The target was an allophanate hydrolase C-terminal domain-containing protein from the CS clade.

Target sequence: MAAKLNLVLAGAHMSGLALNHQVLGLGATLVKACKTAPLYKMYSLGPRPALIRQGADGECGHSFQVEVWAFPIERVGEFLRDGVKPPLCIGDVVLEDGSSEKGFLGEAYAVRDAEEVSSFGGWRAYLASKQ

Starting minibinder sequence: SKKNKDGILYEYMIRRVKRPKQILVDALVEEFAKNGMTDEDRETIRELSAGFDAAIADLERKAQ

A model of the two together, with the target as the first chain:
């Protein structure tokens, strides 16, 4: 029985977007499309978003459309080697239903001068707004 | 091996890959321990670790 690991994708690796072919090429499968809990802000780093976890006081947090993908366990290291570039890291992404899965988060230093794009509700919607 | 701009970059990338390996392995161990770790669970952890180690070894070769 092949083991898999769930990862939350919030950017160009999501279905139908420019880097989804890398996810499909590793044998990963879409588990669900869903939203994060309203705990984040999203910034554009140009080709990639950064999700930044906000403080516990609850101000200014937003919910974002994301995807959960199941990766063959033996391919996860390969994916993260190529996909975890500064300023992205791996952390816990809280989903709207209260559950948590590992996913890509941004480090705060990298968004100081970046465009906040939270109002779009997700990277897919943001990219559609630029067409 | 001599360090240059590319070698320094690969060494930084190696450190950045080791952290998610630690995070994910620790998360699986914690989850599996809740119900008693089976031999299948141990194999899953080994497979995750091996995939990371192969990716890291590739970076280590490029850093030299």
């Amino acid at each position: 029985m092949a083991a898999k690991l769930n990862l939350v994708l919030a950017g160009a690796h999501m279905s139908g977007l420019a880097l989804n072919h890398q996810v499909l090429g590793l044998g990963a499968t879409l588990v669900k499309a869903c939203k994060t809990a309203p705990l984040y802000k999203m910034y554009s780093l140009g080709p990639r978003p950064a999700l930044i976890r906000q403080g516990a006081d609850g101000e200014c947090g937003h919910s974002f459309q994301v995807e959960v993908w199941a990766f063959p366990i033996e391919r996860v290291g390969e994916f993260l080697r190529d996909g975890v570039k500064p300023p992205l890291c791996i952390g816990d992404v809280v989903l709207e239903d209260g559950s948590s899965e590992k996913g890509f988060l941004g480090e705060a230093y990298a968004v100081r001068d970046a465009e906040e794009v939270s109002s779009f509700g997700g990277w897919r919607a943001y990219l559609a707004s630029k067409q | 091996s001599k360090k240059n701009k590319d070698g320094i970059l690969y060494e930084y990338m190696i450190r950045r890959v080791k952290r998610p390996k630690q995070i994910l392995v620790d998360a699986l161990v914690e989850e599996f321990a809740k119900n008693g770790m089976t031999d299948e669970d141990r194999e899953t952890i080994r497979e995750l670790s091996a995939g990371f180690d192969a990716a890291i070894a590739d970076l280590e070769r490029k850093a030299q």

All structures and mutation effects described here came from computational prediction, and none were measured.

Trial 1 was R16A, in the binder's first helix. R16 packed against target P86, donated a hydrogen bond to the backbone of target L88 and formed a salt bridge with target E107. On a quick pass, the mutation seemed to hurt predicted binding badly. The variant could not be placed on the target with confidence. Alanine has neither the reach nor the polar tip of arginine, so it probably gave up the packing and the polar contacts together.

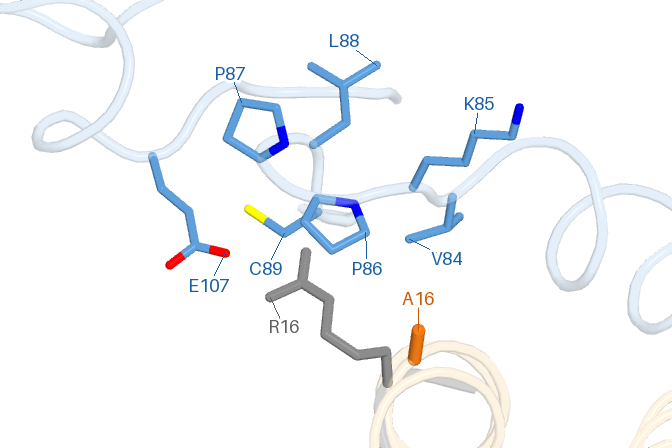
R16A near target P86, L88 and E107, with the old side chain in gray, the new one in orange and target residues in blue. These views use one predicted model apiece and draw its polar contacts as dashes; only those that persist from model to model count as bonds in the text.

Trial 2 was A55L, in the binder's second helix, where A55 lay against target R81. When A55L was modeled, the complex was strongly destabilized, and no reliable binding arrangement emerged. A likely explanation was crowding: alanine lets a helix approach its partner closely, and leucine may have needed space already taken by the target's arginine.

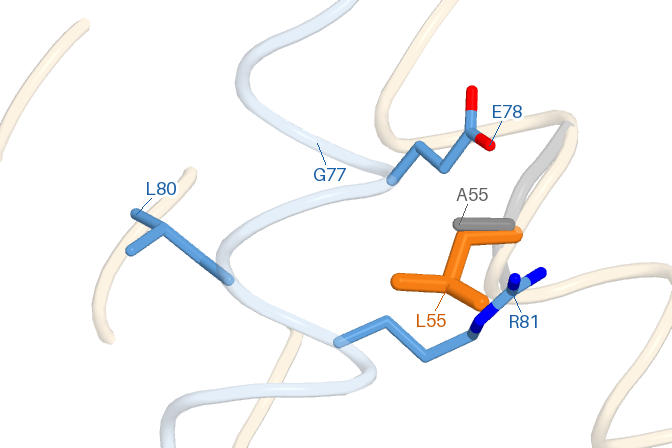
A55L beside target G77, E78, L80 and R81.

Trial 3 was L24V. In the first helix, L24 packed against target L5 and K102. For L24V, predicted binding was much lower, and the binder's position became uncertain. Valine is still hydrophobic, but it is shorter and branches next to the backbone. It may have fallen short of the target's strand residues, and it is also less comfortable in a helix than leucine.

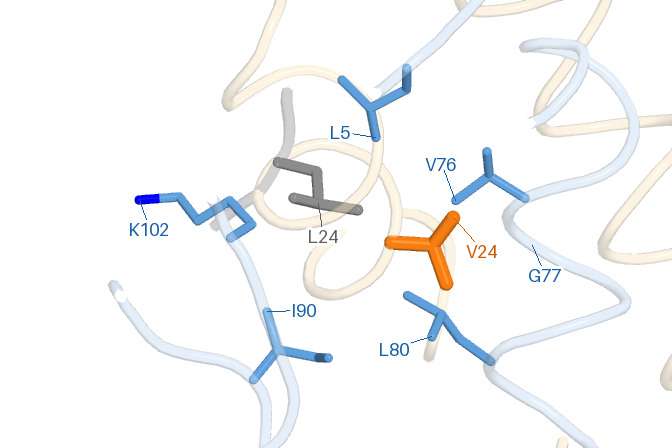
L24V with target L5, L80, I90 and K102.

Trial 4 was Y12E. The binder's Y12, also in the first helix, rested on P86 in a target loop. Owing to Y12E, the modeled complex weakened sharply and lost any well-defined geometry. Aromatic rings stack well against proline, whereas glutamate offers a charged tip and little flat surface. Loss of that ring packing was the plausible cause.

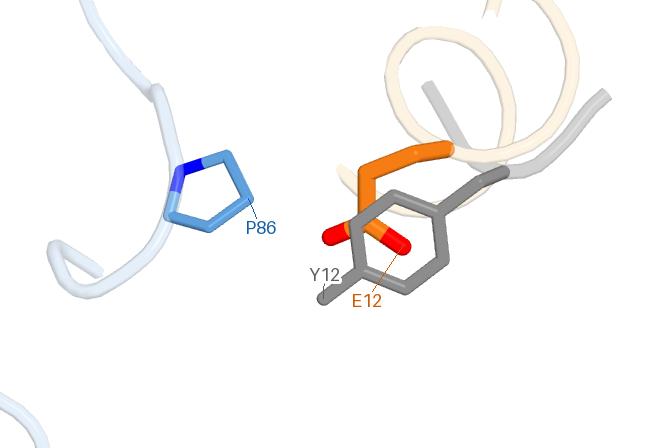
Y12E next to target P86.

Trial 5 was L48Y. From the second helix, L48 packed against I73 and V76 on a target helix. A quick pass suggested that the mutation greatly hurt predicted binding. There was no trustworthy placement from which to read new contacts. The target's two aliphatic side chains appeared to suit the shape of leucine, and a long, rigid ring may not have fitted between the helices.

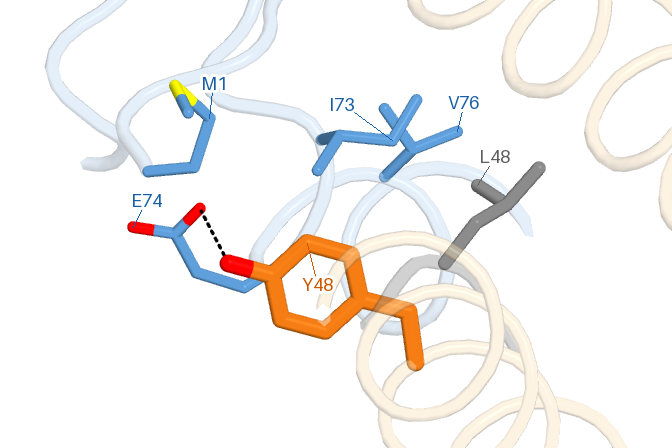
L48Y with target I73, E74 and V76.

Trial 6 was L48F, which put an aromatic ring without a hydroxyl at the same contact with target I73 and V76. When this mutation was modeled, the complex was again heavily destabilized, with no dependable docking. Tyrosine's hydroxyl therefore could not be the whole explanation for the previous result. The bulk and flat shape common to both rings were the likelier problem.

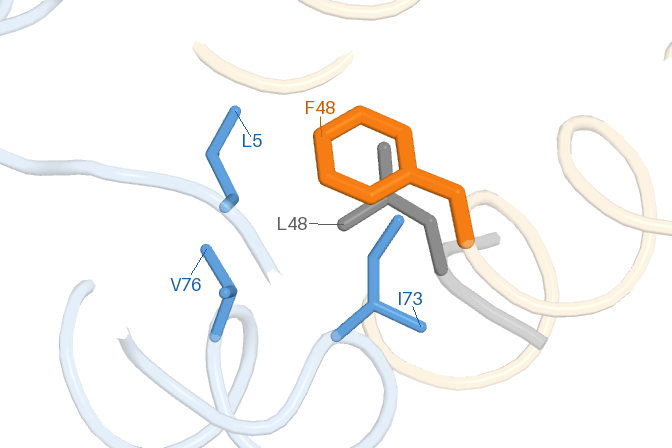
L48F with target L5, I73 and V76.

Trial 7 was L28Y. The binder's L28, farther along the first helix, packed against target L5. For L28Y, computed binding was far lower, and the prediction did not settle on a clear complex. A leucine-to-leucine contact depends on closely matched nonpolar surfaces, and the larger, partly polar tyrosine may have disturbed that match or the packing of the binder's own helices.

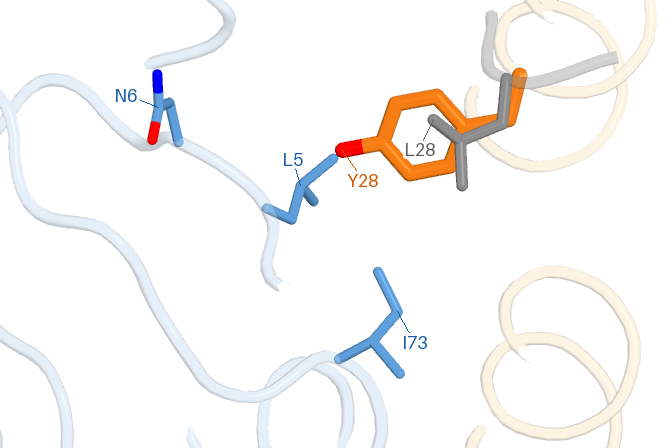
L28Y near target L5, N6 and I73.

Trial 8 was A27S. In the first helix, A27 only grazed target K102. With A27S, the modeled complex strengthened, and this variant became the parent sequence. S27 also made only marginal contact with that lysine, so the contacts did not explain the gain. A small hydroxyl is a chemically reasonable neighbor for a lysine's amino group, but no hydrogen bond was evident in this model.

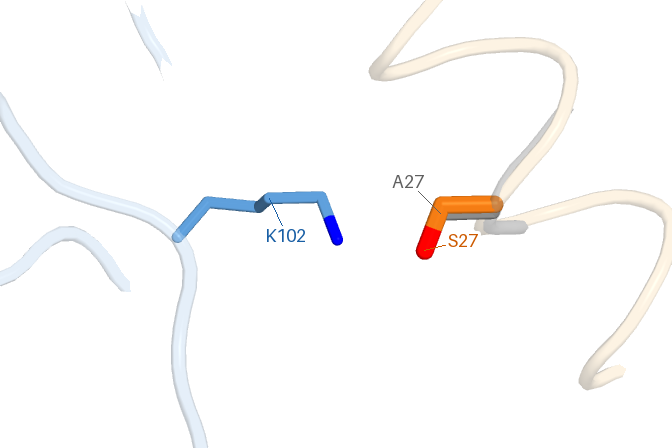
A27S beside target K102.

Trial 9 was T44F, made on the parent sequence carrying S27. In the second helix, T44 packed against target I73. On a quick pass, the mutation seemed very damaging to predicted binding. The binder shifted on the target, and F44 found no consistent partner there. The ring was probably too large for the space that threonine had occupied, so added hydrophobic area did not translate into added packing.

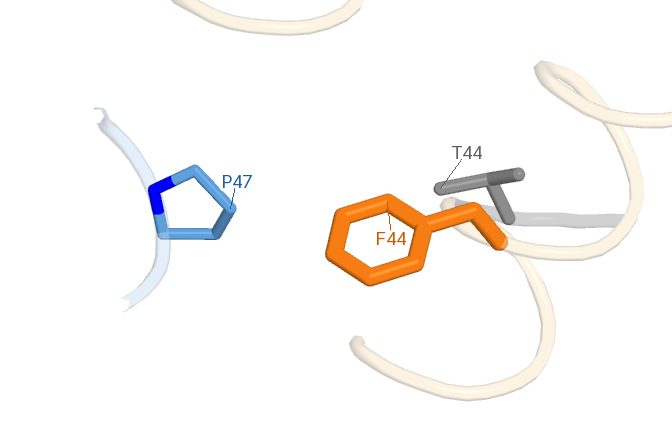
T44F, with the old binder laid onto the new pose and target P47 drawn.

Trial 10 was L48Y again, this time in the S27 background, where L48 still sat against target I73 and V76. When it was modeled, the complex was severely destabilized relative to the parent sequence, and the binder had no credible placement. The serine in the other helix did not compensate for what looked like the same poor fit of a ring at position 48.

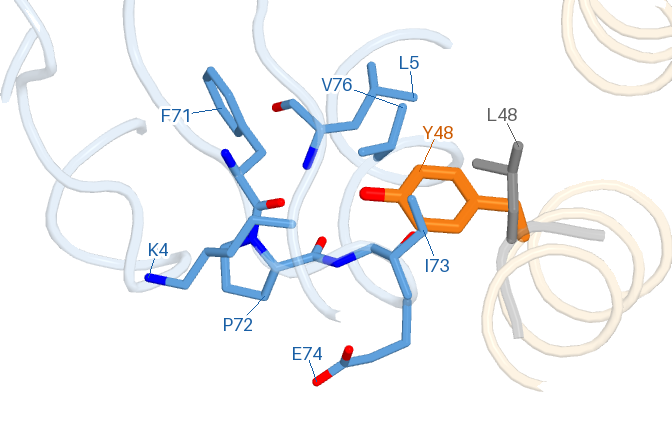
L48Y with target L5, F71, I73 and V76.

Trial 11 was E31W. The binder's E31, in the first helix, had no persistent contact with the target. For E31W, predicted binding was much lower, and no convincing complex formed. Lost target contacts could not account for this. Replacing a charged, helix-friendly residue with a bulky indole may have affected the binder's own structure or obstructed its approach, but neither was established.

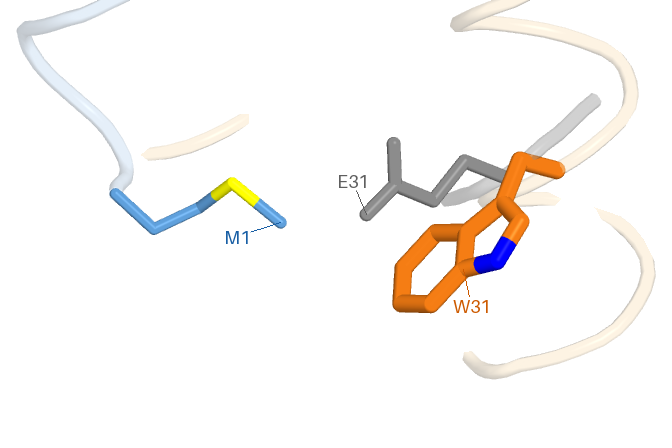
E31W near target M1.

Trial 12 was F52Y. From the second helix, F52 packed against target V76, G77 and L80. Owing to F52Y, the predicted complex weakened greatly, leaving the binder's orientation unresolved. Glycine leaves a shallow hollow on a helix, and here nonpolar side chains flanked it, making a good seat for a phenyl ring. The added hydroxyl probably either clashed or was buried without a hydrogen-bonding partner.

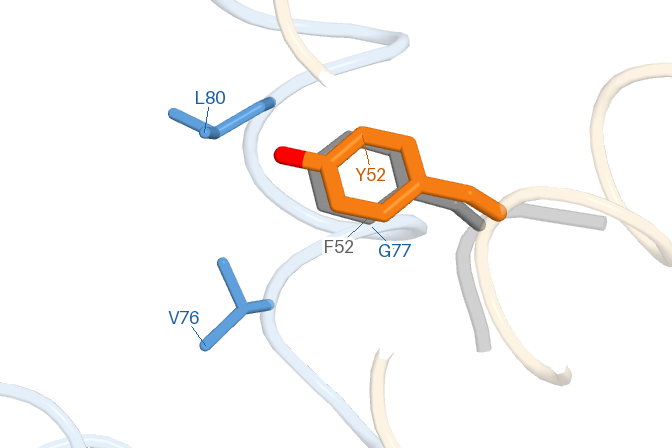
F52Y against target V76, G77 and L80.

Trial 13 was R16M. In the current parent sequence, R16 packed against target P86 and hydrogen-bonded to the backbone of target L88. A quick pass pointed to a large loss of predicted binding, again without a reliable structure for the complex. Methionine retains much of arginine's length and flexibility, but its side chain cannot donate a hydrogen bond. Together with R16A, this suggested that the position needed the charged, hydrogen-bonding tip and that nonpolar packing alone was insufficient.

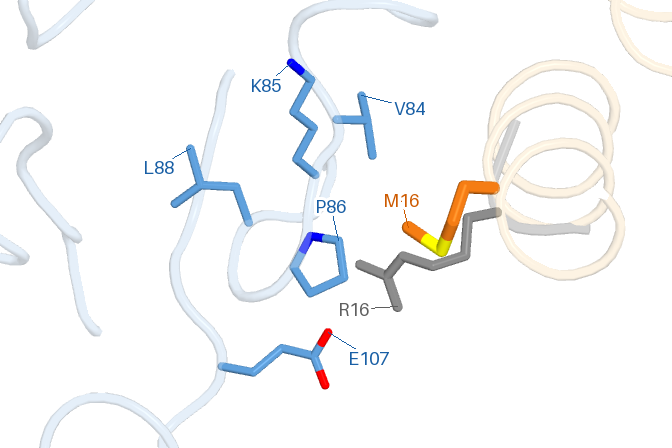
R16M near target V84, P86, L88 and E107.

Trial 14 was P20F. In the parent sequence, P20 of the first helix made only glancing contact with target L80 and I90. When P20F was modeled, the complex was stabilized, and the variant carrying both F20 and S27 became the parent sequence. F20 packed against target L80, V84 and I90, and the binder's L24 gained a contact with target L80. The ring appeared to fill a hydrophobic patch between the target's helix and strand that proline had left largely uncovered. Removing proline also restored a backbone NH, which may have helped the binder's helix.

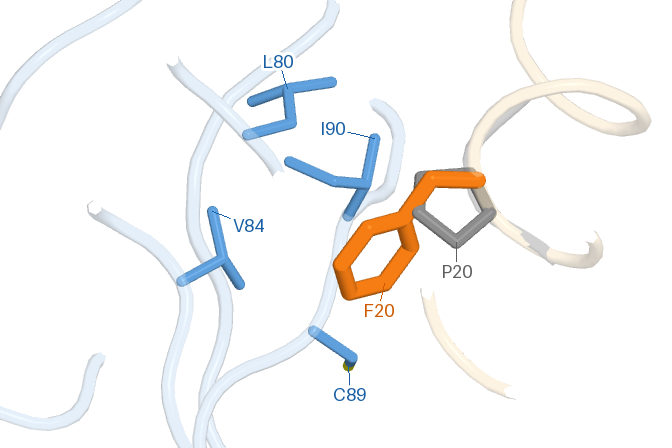
P20F with target L80, V84, C89 and I90.

Trial 15 was F20W, which enlarged the ring lying on target L80, V84 and I90. For F20W, predicted binding was about steady, and the parent sequence kept F20. W20 retained those contacts and also reached target C89. The site evidently had room for either aromatic residue, but phenylalanine may already have covered the useful part of the patch, leaving little for the indole to add.

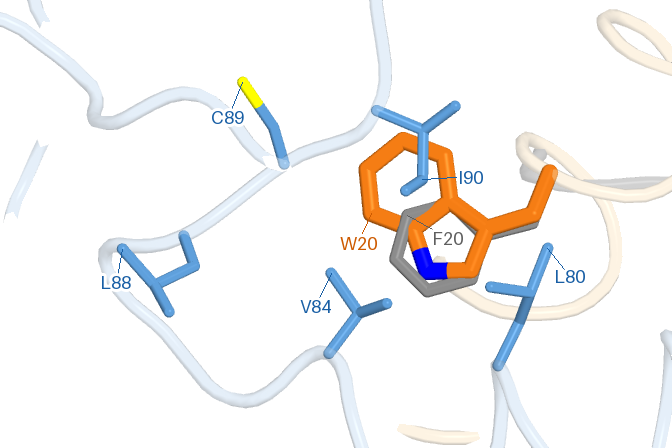
F20W with target L80, V84, L88, C89 and I90.

Trial 16 was L48V, a smaller side chain in place of the leucine that packed against target I73 and V76. With L48V, the modeled complex weakened markedly and could not be assembled with confidence. Valine may have left a gap or been less favorable to the helix. Since tyrosine and phenylalanine had also fared poorly, position 48 appeared to depend on leucine's particular size and shape as well as its hydrophobicity.

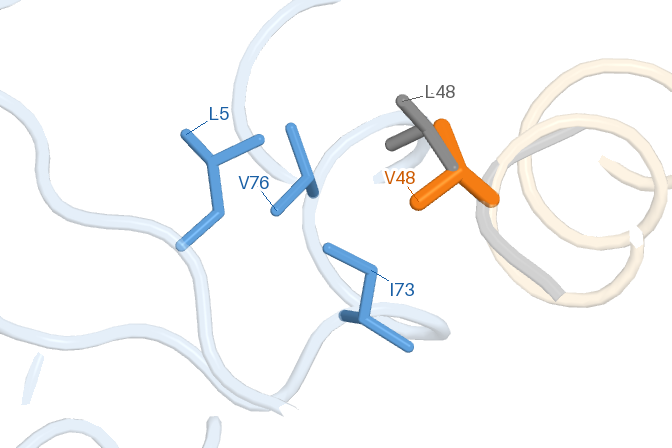
L48V with target L5, I73 and V76.

Trial 17 was D58P. Late in the second helix, D58 formed a salt bridge with target R81. On a quick pass, the mutation seemed to hurt predicted binding severely, and the binder's location was left in doubt. Proline removed the negative charge and probably also distorted the helix that presented the binder's A55 and L59 to the same arginine. This trial could not separate the two effects.

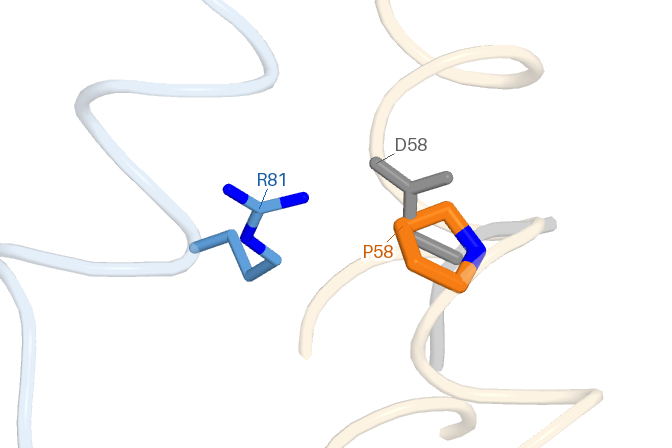
D58P beside target R81.

The best design overall carried A27S+P20F. Its predicted binding was far better than that of the starting design, and its interface was modeled with confidence.

Final sequence: SKKNKDGILYEYMIRRVKRFKQILVDSLVEEFAKNGMTDEDRETIRELSAGFDAAIADLERKAQ

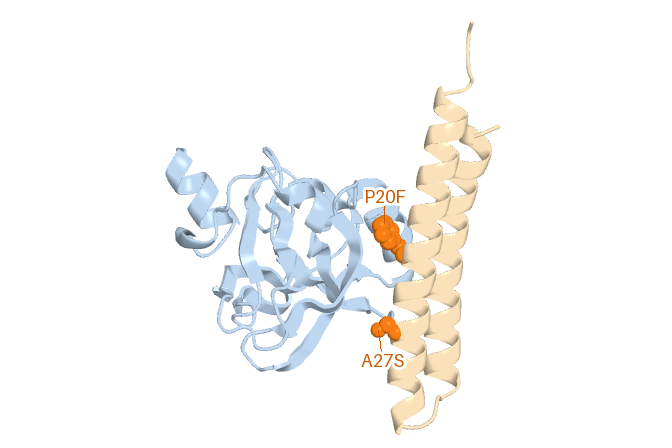
The whole final complex, with the target in pale blue, the binder in pale orange and the side chains that differ from the start as orange spheres.

In the final model, the binder's S27 hydrogen-bonded to target K102, a possible reason for its benefit that had not been visible when it was introduced. The binder's R16 hydrogen-bonded to the backbone of both V84 and L88 on the target, and its early salt bridge with target E107 was no longer seen.

Overall, the predictions favored a closely fitted hydrophobic center spread across both binder helices. On the first helix, this meant an aromatic residue at position 20 over target L80, V84 and I90, with phenylalanine sufficient, and leucine at position 24 against target L5, L80 and K102. On the second, it meant leucine at position 48 against target I73 and V76, and phenylalanine at position 52 over target V76, G77 and L80.

Around that center, the models favored tyrosine at binder position 12 on target P86, arginine at 16 to bond with the target backbone, and serine at 27 beside target K102. They also favored keeping threonine at 44 near target I73, and alanine at 55 and aspartate at 58 next to target R81. The binder's V17, I23, E47 and L59 contacted the target too, but were never varied.

The predictions argued against added bulk at binder positions 28, 31, 44, 48 and 55, shortening the leucines at 24 and 48, and losing the ring at 12 or the polar tip at 16. They also disfavored a hydroxyl on the ring at 52 and proline at 58. A much larger side chain helped in the models only at position 20, where the original residue had left a nonpolar target surface within reach but mostly uncovered.